The target is a DUF2188 domain-containing protein from Marinicauda pacifica.

Target sequence: MAQATARFVSPREDGSWDNKAANASRASSVHETQADAVEAAKTTLRNQGGGELSIQASNGQVREKVSVPGKQHARVLNQ

Starting nanobody, numbered sequentially along the chain: QVQLVETGGGLVQAGGSLRLSCAASGSISNILIIGWFRQAPGKEREFVATISWRSGRTYYADSVKGRFTISRDNGKNMVYLQMHSLKPEDTAIYYCAAKAYISGSYYYVQDYWGQGTQVTVSS

Computed backbone of the complex, before any changes:
């Protein structure tokens, strides 16, 4: 059972990149580059109290997973 | 709003070449990616090739790699699809399509389509 928020950065066939929730059929935002989508996904996760970001390569394989702390959690960690 | 107009379609023998052109106008600064899709009779519309507006990075369907080349003309808002080694299965209506941001926000996009240009490859 997944209690943490999970997001994916996924390529589309046309070369654009989605920032989407793991169980969503529709992207939260669409970007020209993987990097832009990653930054959007991190921002979303921070605002939602943190979670896991899975970053797909152009071939669709997950190449990286990043744990993103929430805004309040991130402040404590940066003390 | 983005308007797209295709030209360059026609009849060509198998093994031949053809170049399609797409003129983009309107709110073109909002375009994030632009390119070509095609639809053969009785089939669903399928991706052919796109080019990223800012970076110029290109993307191709496997069925056209090595045979088709997409490019942009700097300063003229023109996108080209150069097609080589054409096959009868390339016969389709070719549509220029663009994905562009709405209201200056990259969160929301809309797709824009041209009217299409017919490409017919005879054996």
């Amino acid at each position: 059972m997944a209690q943490a928020t999970a997001r994916f950065v996924s390529p589309r066939e046309d070369g654009s990149w989605d920032n989407k929730a793991a169980n969503a059929s529709r992207a939260s935002s669409v970007h020209e580059t993987q990097a832009d989508a990653v930054e959007a996904a991190k921002t979303t996760l921070r605002n939602q109290g943190g979670g896991e970001l899975s970053i797909q390569a152009s071939n669709g394989q997950v190449r990286e997973k990043v744990s993103v702390p929430g805004k309040q959690h991130a402040r404590v960690l940066n003390q | 709003q983005v308007q797209l107009v295709e030209t360059g379609g026609g009849l060509v023998q198998a093994g031949g070449s053809l170049r399609l052109s797409c003129a983009a106008s309107g709110s073109i600064s909002n375009i994030l990616i632009i390119g070509w899709f095609r639809q053969a009779p009785g089939k669903e519309r399928e991706f052919v090739a796109t080019i990223s507006w800012r970076s110029g990075r290109t993307y191709y369907a496997d069925s056209v790699k090595g045979r088709f080349t997409i490019s942009r003309d700097n300063g003229k808002n023109m996108v080209y699809l150069q097609m080589h080694s054409l096959k009868p299965e390339d016969t389709a209506i070719y549509y220029c399509a663009a994905k562009a941001y709405i209201s200056g926000s990259y969160y929301y996009v809309q797709d824009y389509w041209g009217q299409g240009t017919q490409v017919t490859v005879s054996s």

All structures and binding outcomes here are predictions from computer models of the complex, not measurements.

The first step mutates the binder's arginine 54 to tryptophan, in CDR2, and the variant is predicted to bind worse. Arg54 forms salt bridges with the target's Glu32 and Asp36. Tryptophan has no positive charge to offer these acids, a likely cost, though the variant's modeled placement is too uncertain to confirm it.

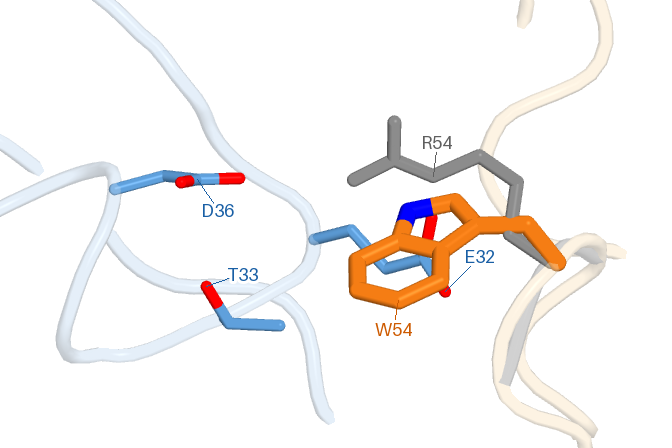
Arginine 54 to tryptophan, overlaid on the earlier pose near target Glu32 and Asp36, with the old side chain gray, the new one orange and target residues blue. The close-ups each come from a single predicted structure, whose polar contacts are dashed; only those that persist from model to model count as bonds in the text.

Returning to the starting design, the next step changes threonine 50 to tyrosine, tyrosine 101 to phenylalanine and tyrosine 106 to isoleucine. Predicted binding is reduced. In CDR2, Thr50 hydrogen-bonds to the backbone of target Asp14; in CDR3, Tyr101 bonds to the backbone of target Val30 and Tyr106 rests against target His31. A bulky ring at 50 and a missing hydroxyl at 101 could both hurt, but no reliable pose emerges.

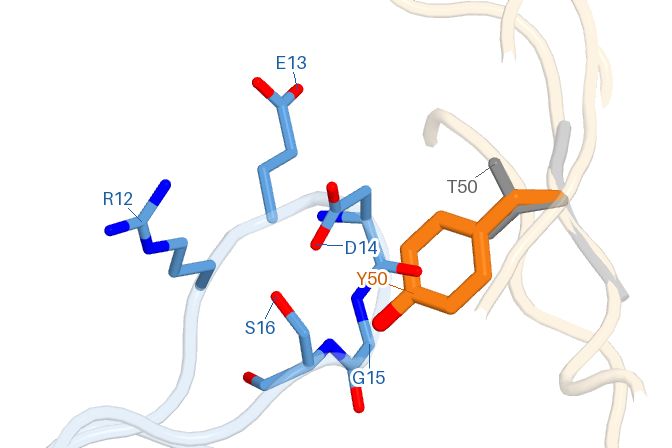
Threonine 50 to tyrosine, overlaid on the earlier pose beside target Glu13, Asp14 and Gly15.

Mutating leucine 32 to tyrosine, tyrosine 106 to leucine and tyrosine 107 to glutamine leaves predicted binding essentially unchanged. The binder's Leu32, in CDR1, lies against the target's His31 and Glu32, while Tyr107 meets target Ser29. The new contacts are uncertain, but the result hints that these original side chains are replaceable. The starting design stays.

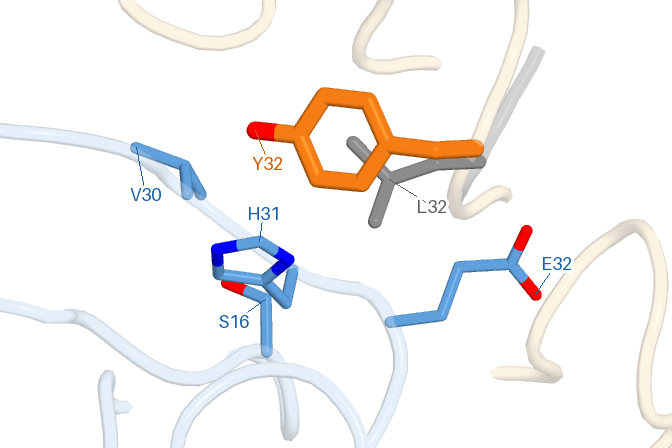
Leucine 32 to tyrosine, near target His31 and Glu32.

Changing threonine 50 to tyrosine, tyrosine 106 to methionine and tyrosine 107 to histidine is predicted to destabilize the complex. There is no dependable pose to inspect. Since the previous step tolerated substitutions at 106 and 107, suspicion falls on replacing the small threonine beside target Asp14, although that mutation is not tested alone.

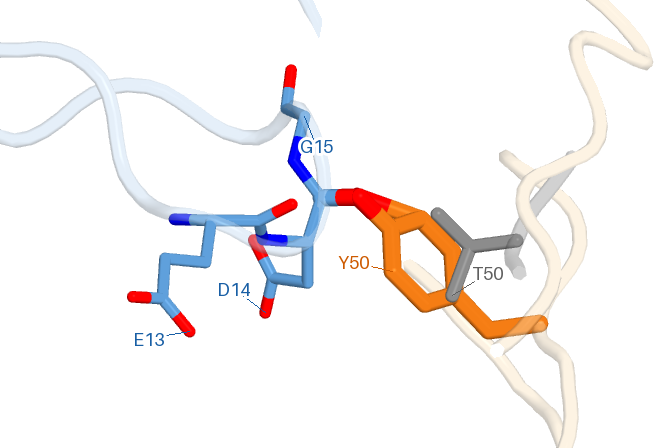
Threonine 50 to tyrosine, beside target Glu13, Asp14 and Gly15.

The next step takes tyrosine 106 to proline, tyrosine 107 to lysine and tyrosine 108 to serine, and is predicted to stabilize the complex. Pro106 gives up the contact with target His31, Lys107 only grazes target Ser28 and Ser29, and position 108 makes no consistent contact before or after. The contacts do not explain the gain; a change in CDR3's shape or charge might. All three mutations carry forward in the best design so far.

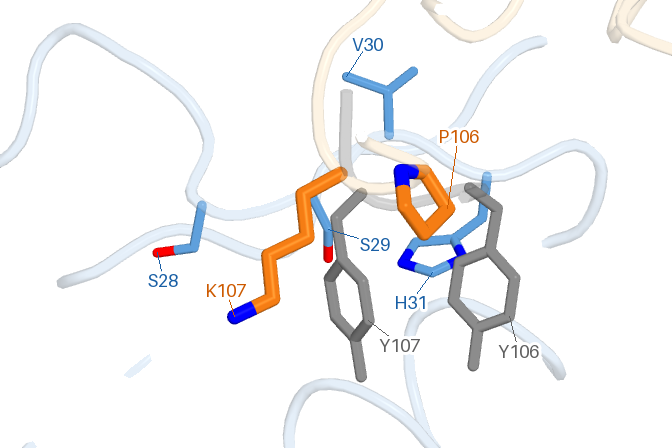
Tyrosine 106 to proline and tyrosine 107 to lysine, along target Ser28 to His31.

On that background, isoleucine 33 to leucine, tyrosine 59 to aspartate and lysine 99 to leucine give a variant predicted to bind far worse, with no clear placement. Ile33 in CDR1 and Tyr59 in CDR2 sit against target Asp14 and Gly15. Lys99 in CDR3 forms a salt bridge with Asp14, despite the like charge of target Arg12 nearby. Removing that lysine while adding an acid plausibly makes the binder a poor match for this acidic loop.

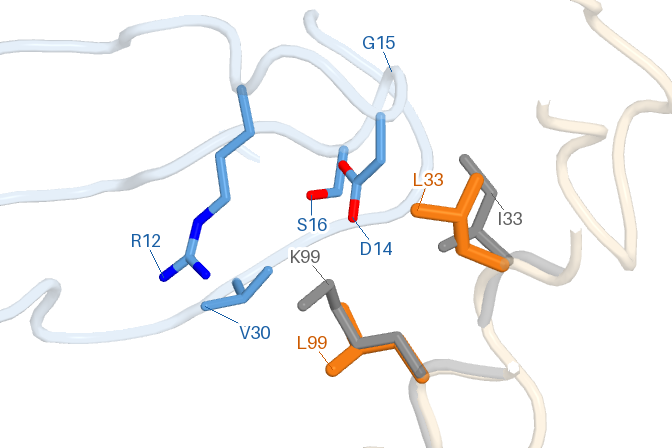
Lysine 99 to leucine and isoleucine 33 to leucine, overlaid on the earlier pose near target Arg12, Asp14 and Gly15.

With serine 52 to histidine, tyrosine 59 to asparagine and tyrosine 101 to serine, predicted binding is sharply reduced. CDR2's Ser52 touches target Glu32, where histidine would need more room. The other mutations remove aromatic rings that reach the target's Asp14 loop and Val30 backbone. Any of these could matter, and the model cannot place the variant reliably.

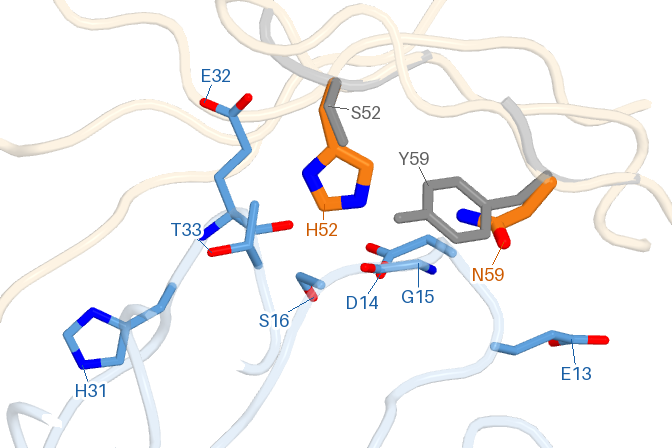
Tyrosine 59 to asparagine and serine 52 to histidine, overlaid on the earlier pose near target Asp14, Gly15 and Glu32.

A single CDR3 mutation, valine 109 to isoleucine, is predicted to bind worse. Val109 nestles against Val30 on a target strand. Isoleucine is similarly hydrophobic but one carbon larger, so the fit may be tight, though the variant's pose is too doubtful to show crowding.

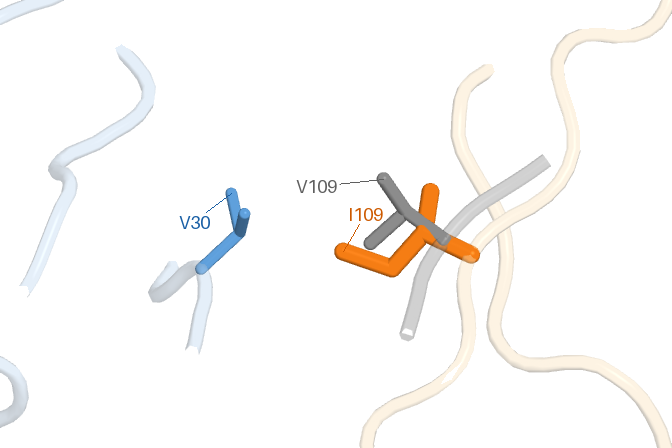
Valine 109 to isoleucine, overlaid on the earlier pose next to target Val30.

Serine 52 to glutamine, arginine 54 to tyrosine and tyrosine 101 to histidine are together predicted to destabilize the complex greatly. Ser52 and Arg54 both meet target Glu32, the arginine through a salt bridge that tyrosine cannot make. The shorter histidine may also miss the backbone of target Val30. These remain guesses, as the binder finds no convincing position.

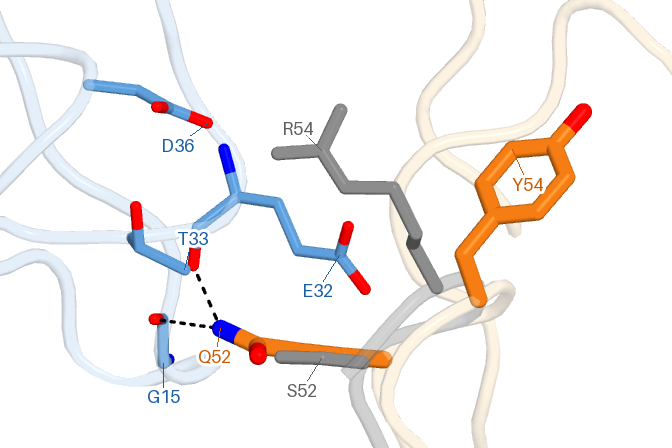
Serine 52 to glutamine and arginine 54 to tyrosine, near target Glu32 and Asp36.

The following step changes serine 55 to proline, glycine 56 to alanine and tyrosine 101 to phenylalanine, and the result is predicted to bind much worse. Ser55 hydrogen-bonds to target Glu32 through both side chain and backbone, and proline has neither a hydroxyl nor a backbone NH. Gly56 makes no regular contact but may help CDR2 turn, while Phe101 lacks tyrosine's hydroxyl. The new arrangement is unresolved.

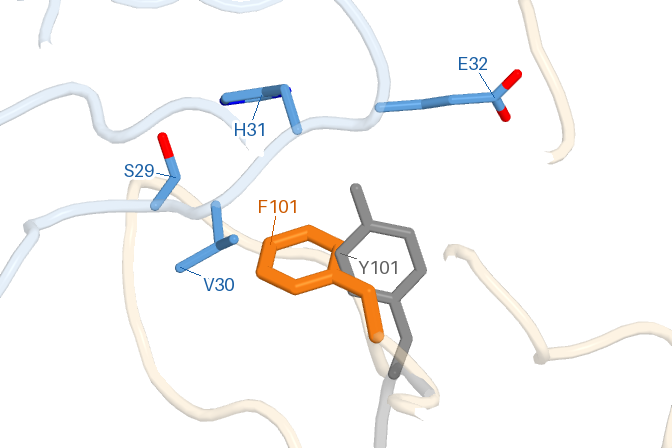
Tyrosine 101 to phenylalanine, overlaid on the earlier pose along target Ser29 to Glu32.

Mutating leucine 32 to proline on its own improves predicted binding. The proline keeps contact with target Glu32 but not His31, and the binder shifts. Its Ile33 moves from target Asp14 and Gly15 to Ser16, and its Ser52 leaves Glu32. Tyr101 now hydrogen-bonds to Glu32, and the backbone of Lys107 bonds to His31. The benefit seems to come from this reseating, and the variant becomes the best design so far.

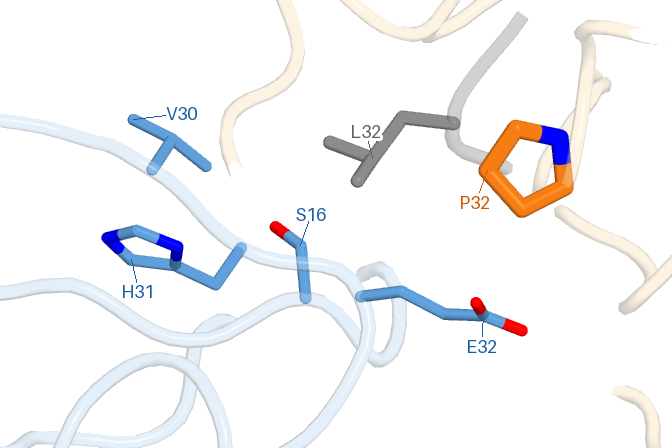
Leucine 32 to proline, near target Ser16, His31 and Glu32.

Next come asparagine 30 to serine and proline 32 to glycine in CDR1, with serine 103 to proline in CDR3, a combination predicted to stabilize the complex further. Binder positions 30 and 103 have no lasting target contact, and Gly32 only brushes target Glu32. Elsewhere, Lys99 gains packing against target Val30, and Tyr101 against Glu32. Less bulk at 32 may let CDR3 settle closer, but the three effects cannot be separated. All are kept in the best design so far.

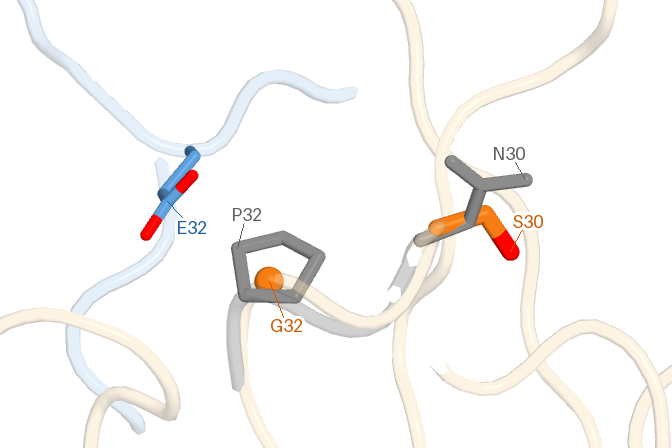
Proline 32 to glycine and asparagine 30 to serine, with target Glu32.

Predicted binding is reduced by isoleucine 33 to methionine, tyrosine 101 to phenylalanine and proline 106 to alanine. Met33 keeps target Ser16 but trades Glu32 for Gly15, and Ala106 skims Ser28. Phe101 lies against target Ser16 and Val30 through Glu32, yet cannot hydrogen-bond to the acid. Lys99 also loses Val30, and Lys107 loses its His31 bond and Asp36 packing. These losses apparently outweigh a restored salt bridge from Arg54 to Glu32 and a new bond from Ser108 to the Val30 backbone.

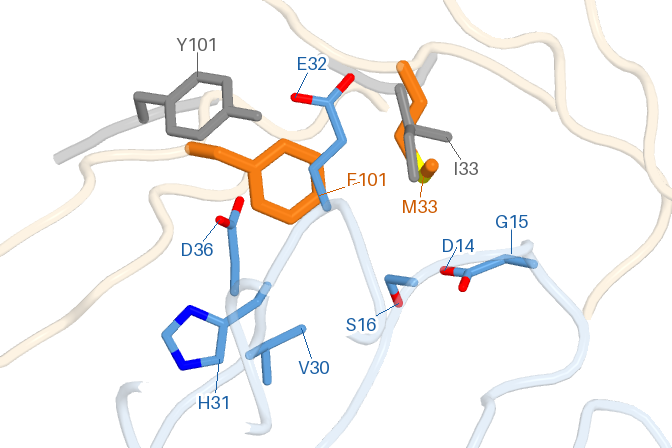
Tyrosine 101 to phenylalanine and isoleucine 33 to methionine, near target Gly15, Ser16 and Val30 to Glu32.

Changing valine 109 to threonine is predicted to destabilize the complex. Both residues pair backbone to backbone with target Val30, but threonine exchanges valine's packing on Val30 and His31 for another hydrogen bond to the Val30 backbone. The binder's Ser52 also gains a bond to target Glu32. Since the two side chains are similar in size, nonpolar contact seems worth more here than the added bonds.

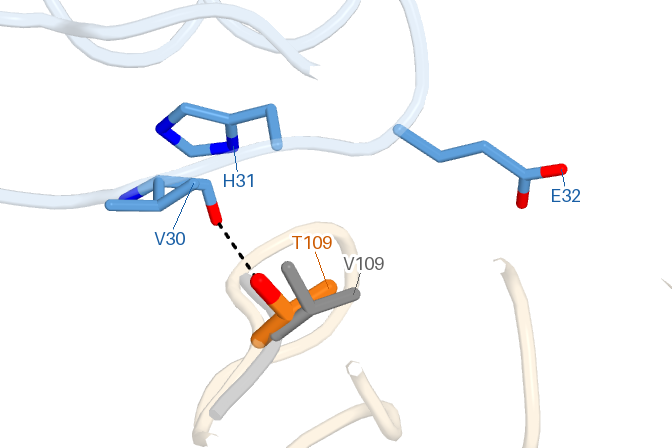
Valine 109 to threonine, beside target Val30, His31 and Glu32.

A step with isoleucine 33 to arginine, tyrosine 101 to arginine and proline 103 to glycine is predicted to bind far worse. Ile33 and Tyr101 both press against target Glu32, so positive charge might look attractive. But long, flexible arginines may not reproduce that fit, and glycine could loosen CDR3 away from the interface. No trustworthy pose is available to check.

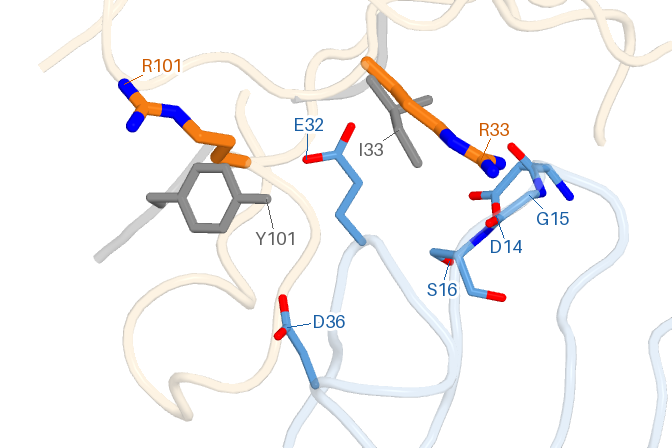
Isoleucine 33 to arginine and tyrosine 101 to arginine, overlaid on the earlier pose near target Ser16, Glu32 and Asp36.

Mutating lysine 107 to tyrosine, its starting identity, reduces predicted binding. Tyrosine preserves the backbone hydrogen bond to target His31 and still lies against Asp36 on the target's helix, but lysine's salt bridge with Asp36 is gone. With the other contacts intact, this is good evidence that the charge matters.

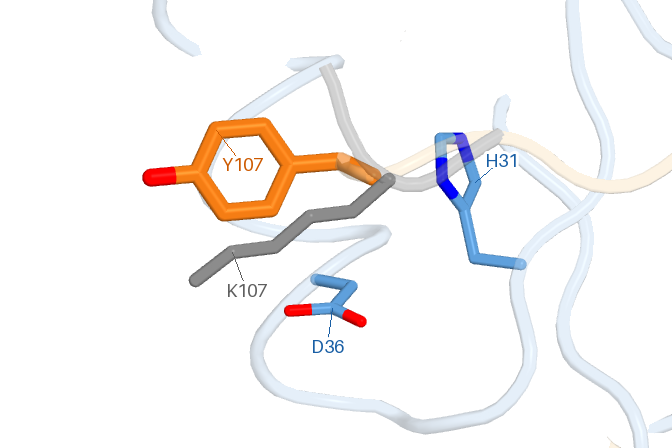
Lysine 107 to tyrosine, near target His31 and Asp36.

Glycine 32 to tyrosine, isoleucine 33 to serine and lysine 99 to histidine are predicted to destabilize the complex severely. The mutations add bulk beside target Glu32, shrink the side chain that touches Ser16, and replace the salt-bridge partner of Asp14 with a shorter, mostly neutral residue. Each is a plausible cause, and the resulting contacts cannot be established.

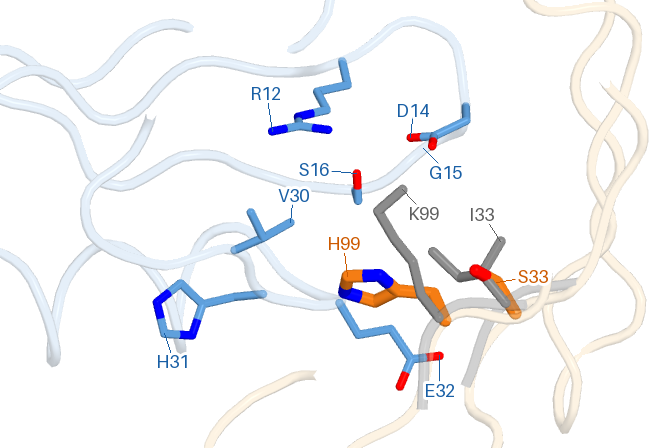
Lysine 99 to histidine and isoleucine 33 to serine, overlaid on the earlier pose near target Asp14, Ser16, Val30 and Glu32.

With threonine 50 to proline, tyrosine 101 to glutamine and proline 106 to threonine, predicted binding is greatly reduced. Proline removes the hydroxyl beside target Asp14 and may distort the binder's strand. Glutamine can hydrogen-bond but lacks the ring that rests on target Glu32, while Pro106 has no stable contact to lose. Again, the variant's placement is uncertain.

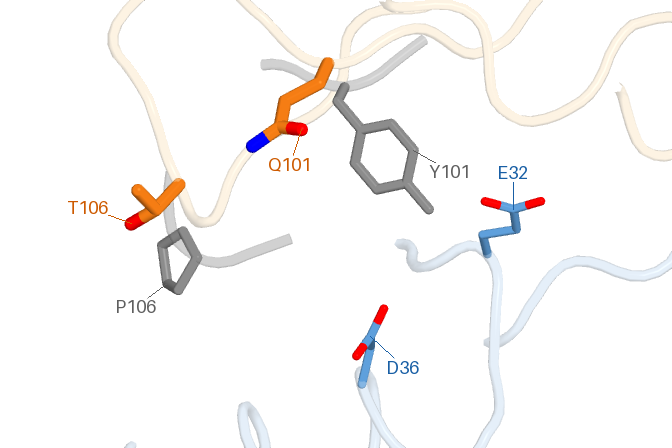
Tyrosine 101 to glutamine and proline 106 to threonine, overlaid on the earlier pose near target Glu32 and Asp36.

The best design overall carries Ser30, Gly32, Pro103, Pro106, Lys107 and Ser108. It is predicted to bind far better than the starting nanobody, with moderate confidence in its modeled interface.

Final sequence: QVQLVETGGGLVQAGGSLRLSCAASGSISSIGIIGWFRQAPGKEREFVATISWRSGRTYYADSVKGRFTISRDNGKNMVYLQMHSLKPEDTAIYYCAAKAYIPGSPKSVQDYWGQGTQVTVSS

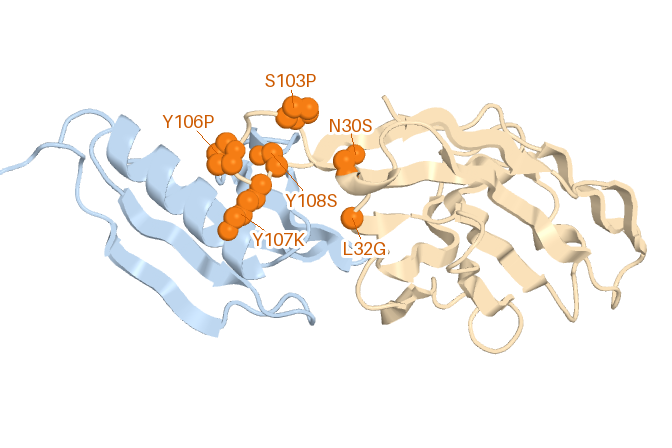
The whole final complex, with the target pale blue, the binder pale orange and side chains that differ from the start as orange spheres.

The predictions favor a binder that spans the target's loop at Glu13 to Gly15, the stretch from Val30 to Glu32, and Asp36. The acids are best met by well-placed lysines, Lys99 for Asp14 and Lys107 for Asp36. Binder Phe47, Thr50 and Tyr59 cover the loop, with the small threonine bonding to its backbone, while the hydrophobic Ile33 touches target Ser16 and Glu32. Tyr101 offers Glu32 both a ring and a hydroxyl. At 109, a compact, nonpolar valine suits target Val30 better than the larger isoleucine or polar threonine. Binder position 32 does well with little bulk.

The predictions discourage removing either lysine, adding an acid near target Asp14, or putting tyrosine or proline at 50. Every variant that replaces Tyr101 or Ile33 is also predicted to bind worse, even with arginine facing Glu32. Most of these warnings come from combined mutations, so the firmest preferences are the ones tested alone: a positive charge at 107 and a valine at 109.